Interviewer: A histidine sits on one of the helices at this site, amid charged and hydrophobic neighbours. The target is an archaeal ATP-cone domain-containing protein: MATNVVKKSGEKEPFEHKKIVDSILTTGAPPDVAAQIADEVEEAVEEEVSTEQIRNMVLQKLGNIKQEWVDSWKEYEKTKGEE

The starting binder is a nanobody: QVQLQESGGGLVQAGGSLRLSCAASGSIEELLQQGWYRQAPGKQRELVAAIIALGNTNYANSVKGRFTISRDNAANTVYLQMNSLKPEDTAVYYCNVFILGKNRTYNFYWGQGTQVTVSS

Modelled complex:
């Protein structure tokens, strides 16, 4: 289970489950789907994980259910400047 | 515990407007989403509108352009402005709050519902 997240800048911060859930909810995915995916991602990651690794795991899980949510995630990234 | 109180429902003629309010009381630790659902007789409860903690909004296709969800954080209240109402909008409307609790517990809280009836 991860305790730290390494951002693209190299900066480390604590792993925050809520941030993952909030990010998934931006796609319009139902709350139960967001909760399930966030739990699975947290359980699958090493003690230290990059934001890119988290993103890729989330997108894979969303895409297994509904591609529309993956597309929405990528659109949200454009508005935030996180690609 | 979170307690939700809906208000603003009622009878209105087609083409009219109503504004629903949902006041939350109690302890809200980490809000994830607030929303409005509706259930017409003989149908399943469906999402109408949601606003997530980050501020993004989501609407059912049947209400897009007619309904607007908004939040007043100071009053701990969520609103649903319903314009251009149709008989098909007739339902009991439920306020809902989705919260992340301690130890990754997920909690949904529901209001008692408020009836909206749209006559032709």
């Amino acid at each position: 289970m991860a305790t730290n997240v390494v951002k693209k800048s190299g900066e480390k911060e604590p792993f925050e489950h809520k941030k993952i859930v909030d990010s998934i909810l931006t796609t319009g995915a139902p709350p139960d789907v967001a909760a399930q995916i966030a739990d699975e991602v947290e359980e699958a990651v090493e003690e230290e994980v990059s934001t890119e690794q988290i993103r890729n795991m989330v997108l894979q899980k969303l895409g297994n259910i509904k591609q529309e949510w993956v597309d929405s995630w990528k659109e949200y990234e454009k508005t935030k400047g996180e690609e | 515990q979170v307690q939700l109180q809906e208000s603003g429902g009622g009878l209105v003629q087609a083409g009219g407007s109503l504004r629903l309010s949902c006041a939350a009381s109690g302890s809200i630790e980490e809000l994830l989403q607030q929303g409005w659902y509706r259930q017409a007789p003989g149908k399943q409860r469906e999402l109408v509108a949601a606003i997530i903690a980050l501020g993004n909004t989501n609407y059912a296709n049947s209400v897009k352009g007619r309904f607007t969800i908004s939040r007043d954080n100071a009053a701990n209240t969520v609103y649903l402005q319903m314009n251009s109402l149709k008989p098909e909008d007739t339902a009991v409307y439920y306020c809902n709050v989705f919260i992340l609790g301690k130890n990754r517990t997920y909690n949904f809280y529901w209001g008692q519902g408020t009836q909206v009836t749209v006559s032709s």

How should we read the trials?

Designer: Structures and verdicts on binding all come from computation, with nothing measured. Numbering runs sequentially along each chain, without an antibody scheme. Mutations are always in the binder.

Interviewer: Binder Ile52, in CDR2, rests against the target's Leu25 and Thr26. How would threonine in its place fare?

Designer: Likely on par with the start, which stays the running best. Threonine keeps Leu25 and hydrogen-bonds to target Asp22, as binder Leu54 and Asn56 now do. But binder Leu31 and Leu100 lose their hold on target Lys18, so gains and losses may cancel.

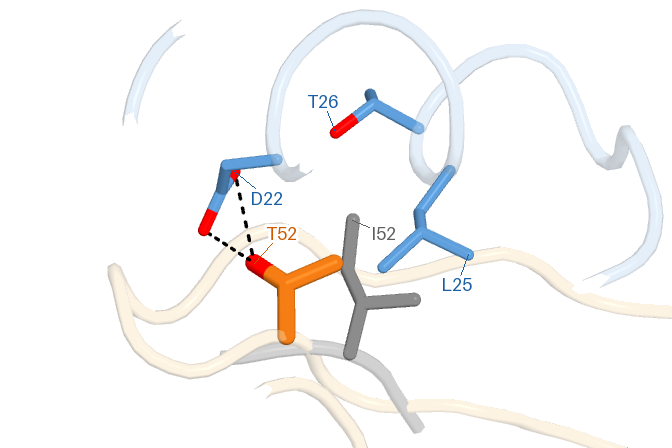
Threonine in place of Ile52 near target Asp22, Leu25 and Thr26, with old side chains gray, new ones orange and target residues blue. Each close-up shows one of several predicted models, with close polar atoms joined by dashes; the text counts only contacts that most of the models share.

Interviewer: Take asparagine in place of Leu32 and Arg104, isoleucine in place of Phe98 and histidine in place of Phe108. Leu32 meets target Lys18 and Val21, both phenylalanines meet Pro31, and Arg104 touches His17 and salt-bridges Asp39 and Glu42. Any difference?

Designer: Yes, much weaker predicted binding. No reliable pose emerges. Lost hydrophobic contact could contribute, but no single mutation can be blamed.

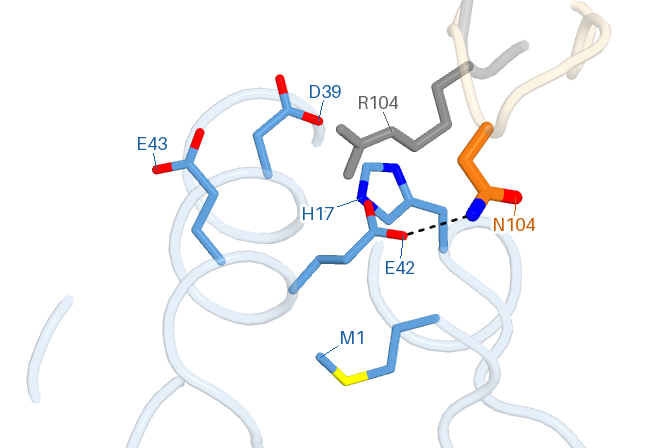
Asparagine in place of Arg104, with target His17, Asp39 and Glu42.

Interviewer: What happens with glutamine in place of Asn56, aspartate in place of Asn58, isoleucine in place of Phe98 and tryptophan in place of Tyr106? On the target, Asn56 touches Thr26, Asn58 grazes Gly28, Phe98 meets Pro31, and Tyr106 lies on Ala35 while hydrogen-bonding to His17 and Asp39.

Designer: Predicted binding deteriorates sharply, and the binder's placement is uncertain. Tryptophan lacks tyrosine's hydroxyl, which is one possible cause among several.

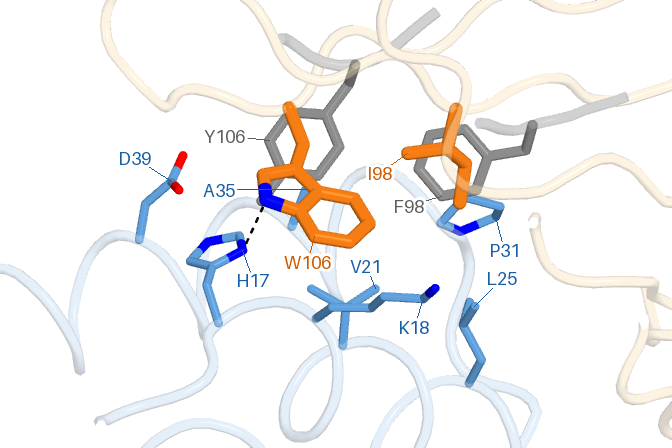
Tryptophan in place of Tyr106 and isoleucine in place of Phe98, with target His17, Pro31, Ala35 and Asp39.

Interviewer: Consider leucine in place of Glu30, valine in place of Ile52, isoleucine in place of Leu100 and lysine in place of Arg104. Glu30 touches target Lys18, Ile52 covers Leu25 and Thr26, Leu100 meets His17 and Lys18, and Arg104 pairs with the acids. Tighter, looser or the same?

Designer: Far looser, by prediction. Most of these mutations look conservative, yet together they leave no dependable pose to explain the loss.

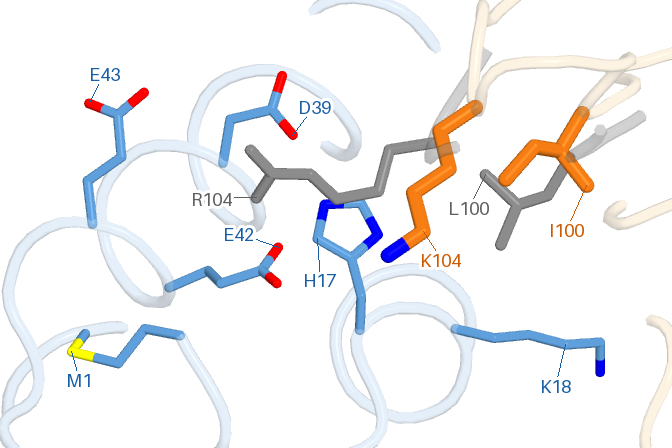
Lysine in place of Arg104 and isoleucine in place of Leu100, with target His17, Lys18, Asp39 and Glu42.

Interviewer: How would glutamine in place of Asn58, which only brushes target Gly28, compare?

Designer: Likely level with the running best, so it is not kept. Glutamine brushes Gly28 just as lightly, suggesting that this edge position contributes little.

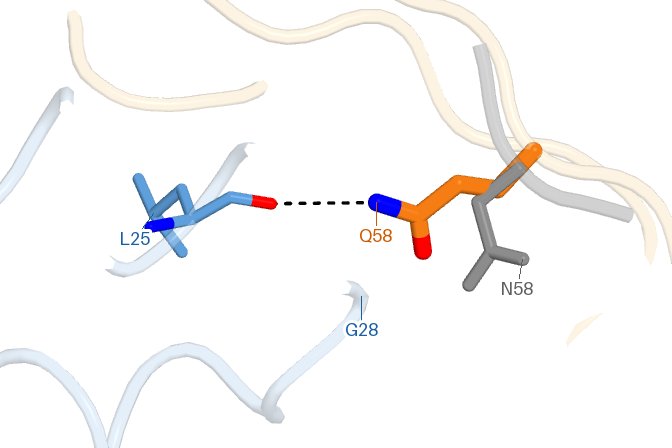
Glutamine in place of Asn58, with target Leu25 and Gly28.

Interviewer: Would glutamine in place of Glu30, the CDR1 residue against target Lys18, bind any differently?

Designer: Yes, more strongly in the prediction, and this becomes the running best. Glutamine touches Lys18 too, so the contacts don't explain the gain. Glutamate had no modelled salt bridge there, and shedding its charge may suit a target rich in acids.

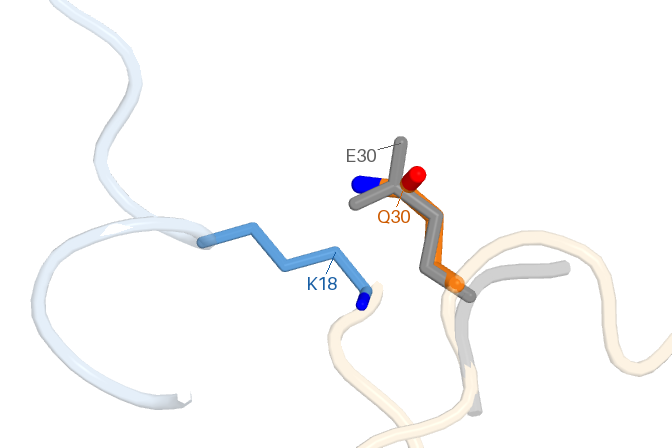
Glutamine in place of Glu30, beside target Lys18.

Interviewer: What happens with leucine in place of Gln30, serine in place of Leu31, lysine in place of Leu54 and phenylalanine in place of Leu100? Gln30 and Leu100 touch target Lys18, Leu31 hydrogen-bonds to it through the backbone, and Leu54 lies against Asp22.

Designer: Binding probably deteriorates badly, with no trustworthy model of the complex. Reshaping so much around Lys18 may be responsible, though the effects cannot be separated.

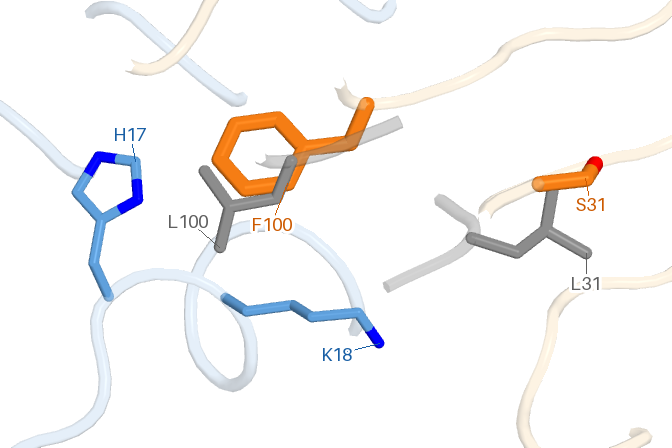
Phenylalanine in place of Leu100 and serine in place of Leu31, with target His17 and Lys18.

Interviewer: Your verdict on valine in place of Leu32, which nestles against target Lys18 and Val21?

Designer: Much looser, as computed. Valine only skims those residues, along with Asp22 and Leu25, and binder Tyr106 shifts from Asp39 toward His17. Hydrophobicity alone seems insufficient without leucine's reach.

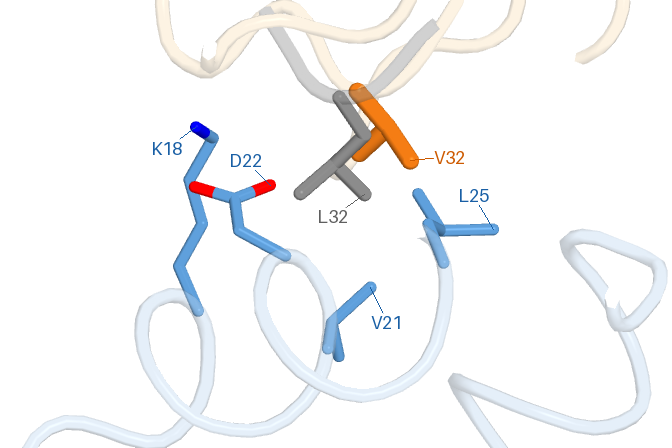
Valine in place of Leu32, with target Lys18, Val21, Asp22 and Leu25.

Interviewer: Binder Asn56 leans on target Thr26. How would valine in its place fare?

Designer: Likely on par, so asparagine stays. Valine keeps Thr26 and also reaches target Tyr76. An added contact need not bring a gain, and this position appears tolerant.

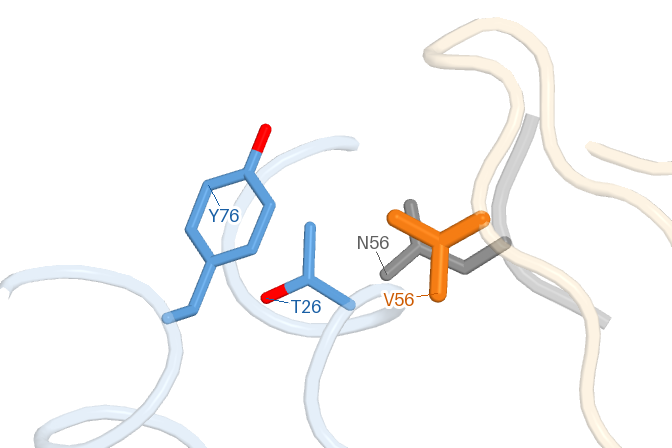
Valine in place of Asn56, with target Thr26 and Tyr76.

Interviewer: Now take serine in place of Ile52, lysine in place of Ala53, tryptophan in place of Tyr106 and tyrosine in place of Phe108. The originals meet, respectively, the target's Leu25 and Thr26, the fringes of Lys18 and Asp22, His17 and Asp39, and Pro31. Any difference?

Designer: Yes, far weaker expected binding, without a settled pose. Tryptophan at 106 again accompanies a large loss, but again it is not alone.

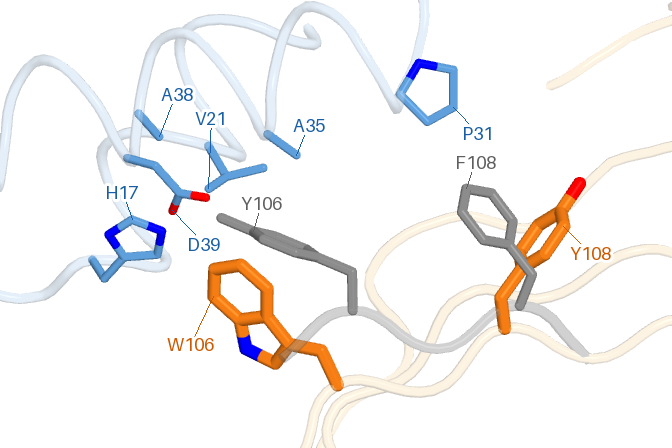
Tryptophan in place of Tyr106 and tyrosine in place of Phe108, laid onto the earlier design's pose, with target His17, Pro31 and Asp39.

Interviewer: What happens with arginine in place of Gln33, which lightly touches target Leu25 and Pro31?

Designer: Predicted binding drops steeply, and the binder cannot be placed with confidence. A long, charged side chain plausibly fits badly beside that hydrophobic patch. Light contact does not guarantee spare room.

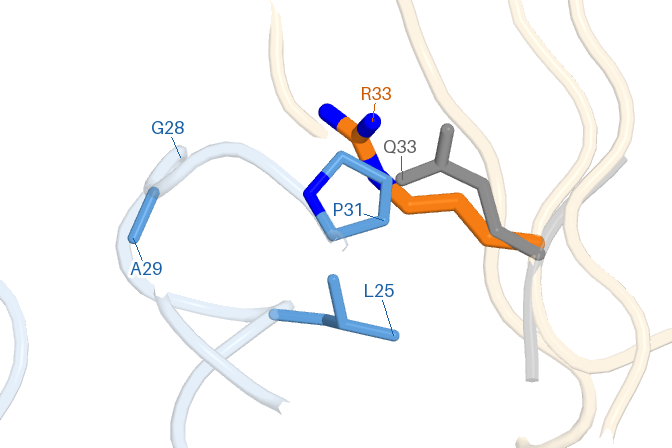
Arginine in place of Gln33, with target Leu25 and Pro31.

Interviewer: Ala53 sits just within reach of target Lys18 and Asp22. With asparagine in its place, tighter, looser or the same?

Designer: Looser, the prediction says, though less drastically. Asparagine makes the same faint contacts, which leaves the loss unexplained. Perhaps the loop prefers a small residue.

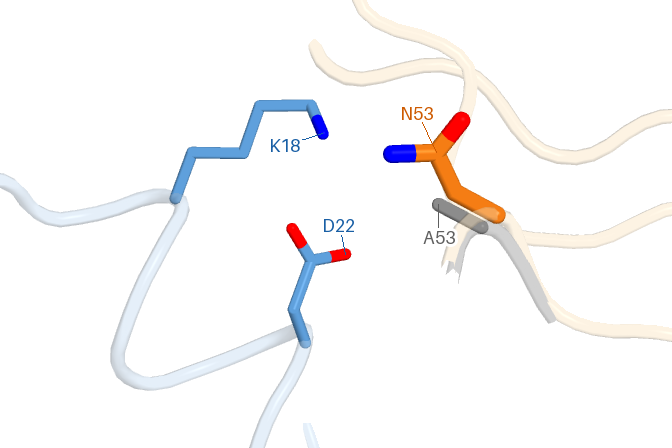
Asparagine in place of Ala53, with target Lys18 and Asp22.

Interviewer: How would the binder fare with arginine in place of Gln30, threonine in place of Asn56, tryptophan in place of Arg104 and serine in place of Tyr106? The first two touch target Lys18 and Thr26, while the CDR3 pair engages His17, Asp39 and Glu42.

Designer: Likely far worse, with no convincing pose. Serine is presumably too short to span His17 and Asp39, although the other mutations may matter too.

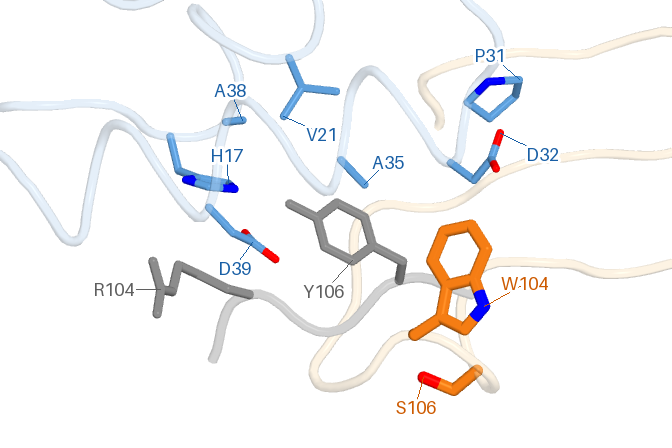
Tryptophan in place of Arg104 and serine in place of Tyr106, laid onto the earlier design's pose, with target His17, Ala35 and Asp39.

Interviewer: In the running best, Arg104 touches target His17 and salt-bridges Glu42. Would tyrosine in its place change anything?

Designer: Yes, predicted binding is much weaker. Tyrosine touches both residues without the salt bridge, and binder Tyr106 slips from Asp39 toward Val21. The bulky ring may be disturbing that neighbour.

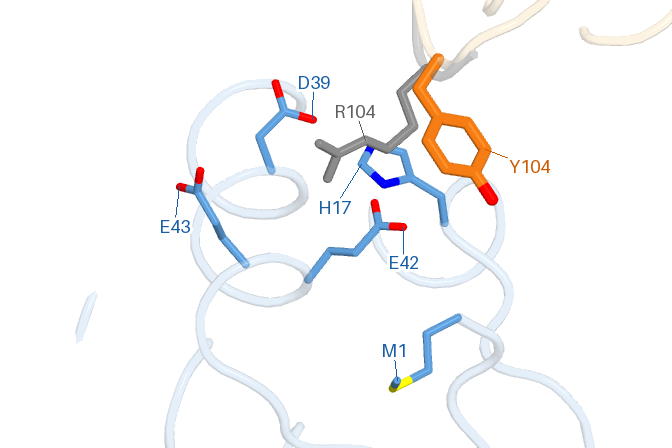
Tyrosine in place of Arg104, with target His17, Asp39 and Glu42.

Interviewer: What happens with valine in place of Ile52, glycine in place of Asn103, asparagine in place of Arg104 and tyrosine in place of Phe108? Ile52 covers target Leu25 and Thr26, Asn103 has no lasting partner, Arg104 meets His17 and Glu42, and Phe108 meets Pro31.

Designer: Binding probably improves, and all four pass into the new running best. Val52 keeps Leu25, Asn104 keeps His17, Tyr108 keeps Pro31, and Gly103 stays clear. Binder Gln33 and Phe98 now settle onto Leu25, and Leu54 onto Thr26. That closer fit may explain the gain, but no mutation earns individual credit. The Glu42 salt bridge appears dispensable here.

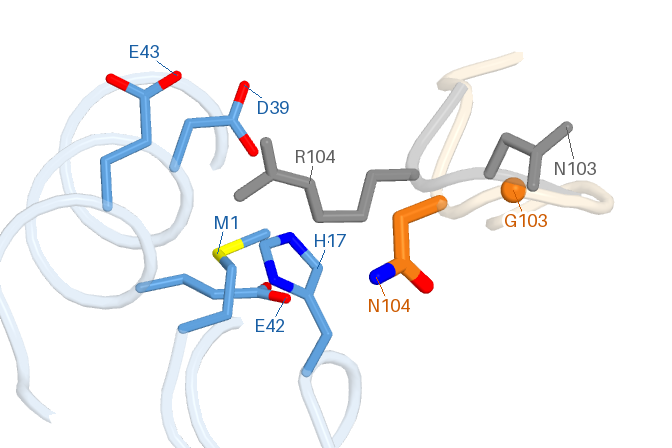
Asparagine in place of Arg104 and glycine in place of Asn103, with target His17, Asp39 and Glu42.

Interviewer: Tyr106 now lies on target Ala35 and Asp39, hydrogen-bonding to His17, Asp39 and the Ala35 backbone. Your verdict on alanine in its place?

Designer: Far looser in the model. Only a faint touch on Ala35 survives. Losing ring and hydroxyl together suggests that this tyrosine is an anchor.

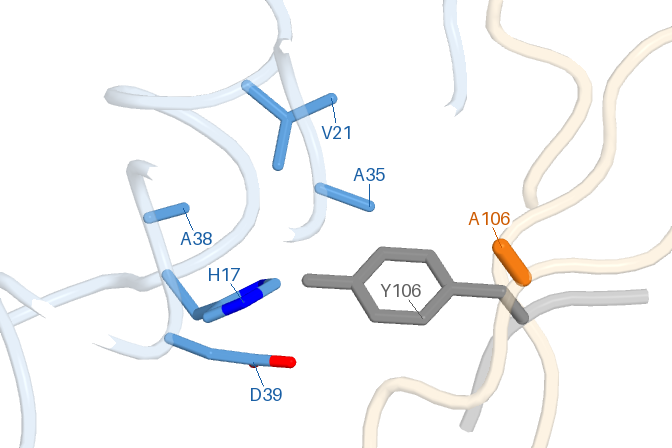
Alanine in place of Tyr106, with target His17, Ala35 and Asp39.

Interviewer: How would aspartate in place of Leu32, against target Lys18 and Val21, fare?

Designer: Likely far worse. Aspartate salt-bridges Lys18 but gives up Val21 and sits near the like charge of Asp22. Binder Leu31 loses its bond to Lys18, and Tyr106 its bond to His17. New contacts elsewhere, with target Tyr76 and Val21, don't compensate. As with valine, leucine's fit seems to be what is missing.

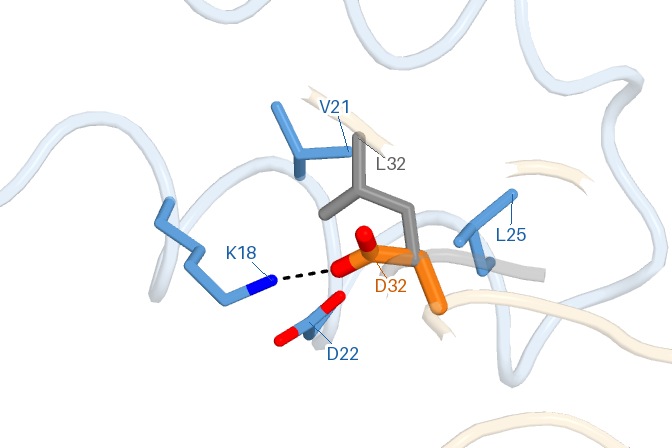
Aspartate in place of Leu32, with target Lys18, Val21 and Asp22.

Interviewer: Which design is best overall?

Designer: The one carrying Gln30, Val52, Gly103, Asn104 and Tyr108. It is predicted to bind far better than the start, with moderate confidence in its interface: QVQLQESGGGLVQAGGSLRLSCAASGSIEQLLQQGWYRQAPGKQRELVAAIVALGNTNYANSVKGRFTISRDNAANTVYLQMNSLKPEDTAVYYCNVFILGKGNTYNYYWGQGTQVTVSS

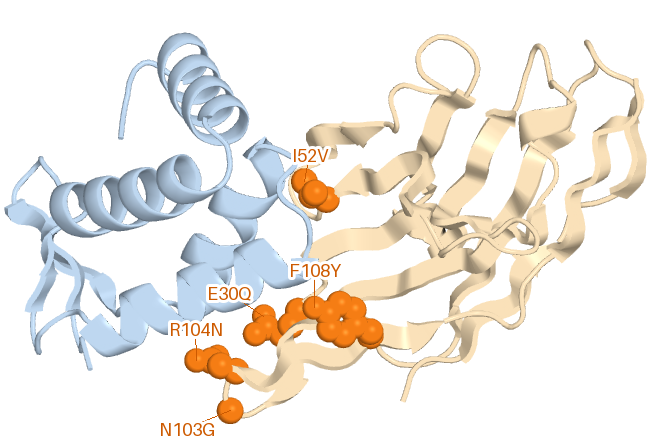
The final complex, target pale blue and binder pale orange, with side chains that differ from the start as orange spheres.

Interviewer: So what does this target want from a binder?

Designer: The predictions favor tyrosine at binder position 106, linking the target's His17, Ala35 and Asp39, and leucine at 32, against Lys18 and Val21. Neutral glutamine beats glutamate at 30. The best design also sets leucines at 31 and 100 around Lys18, hydrophobic residues at 52 and 54 along Leu25 and Thr26, and aromatic rings at 98 and 108 on Pro31, though these are less well isolated. Positions 56 and 58 look tolerant, and asparagine can serve at 104 alongside its companion mutations. The predictions argue against shortening or charging 32, stripping the ring from 106, enlarging 53, and placing arginine at 33 or tyrosine at 104.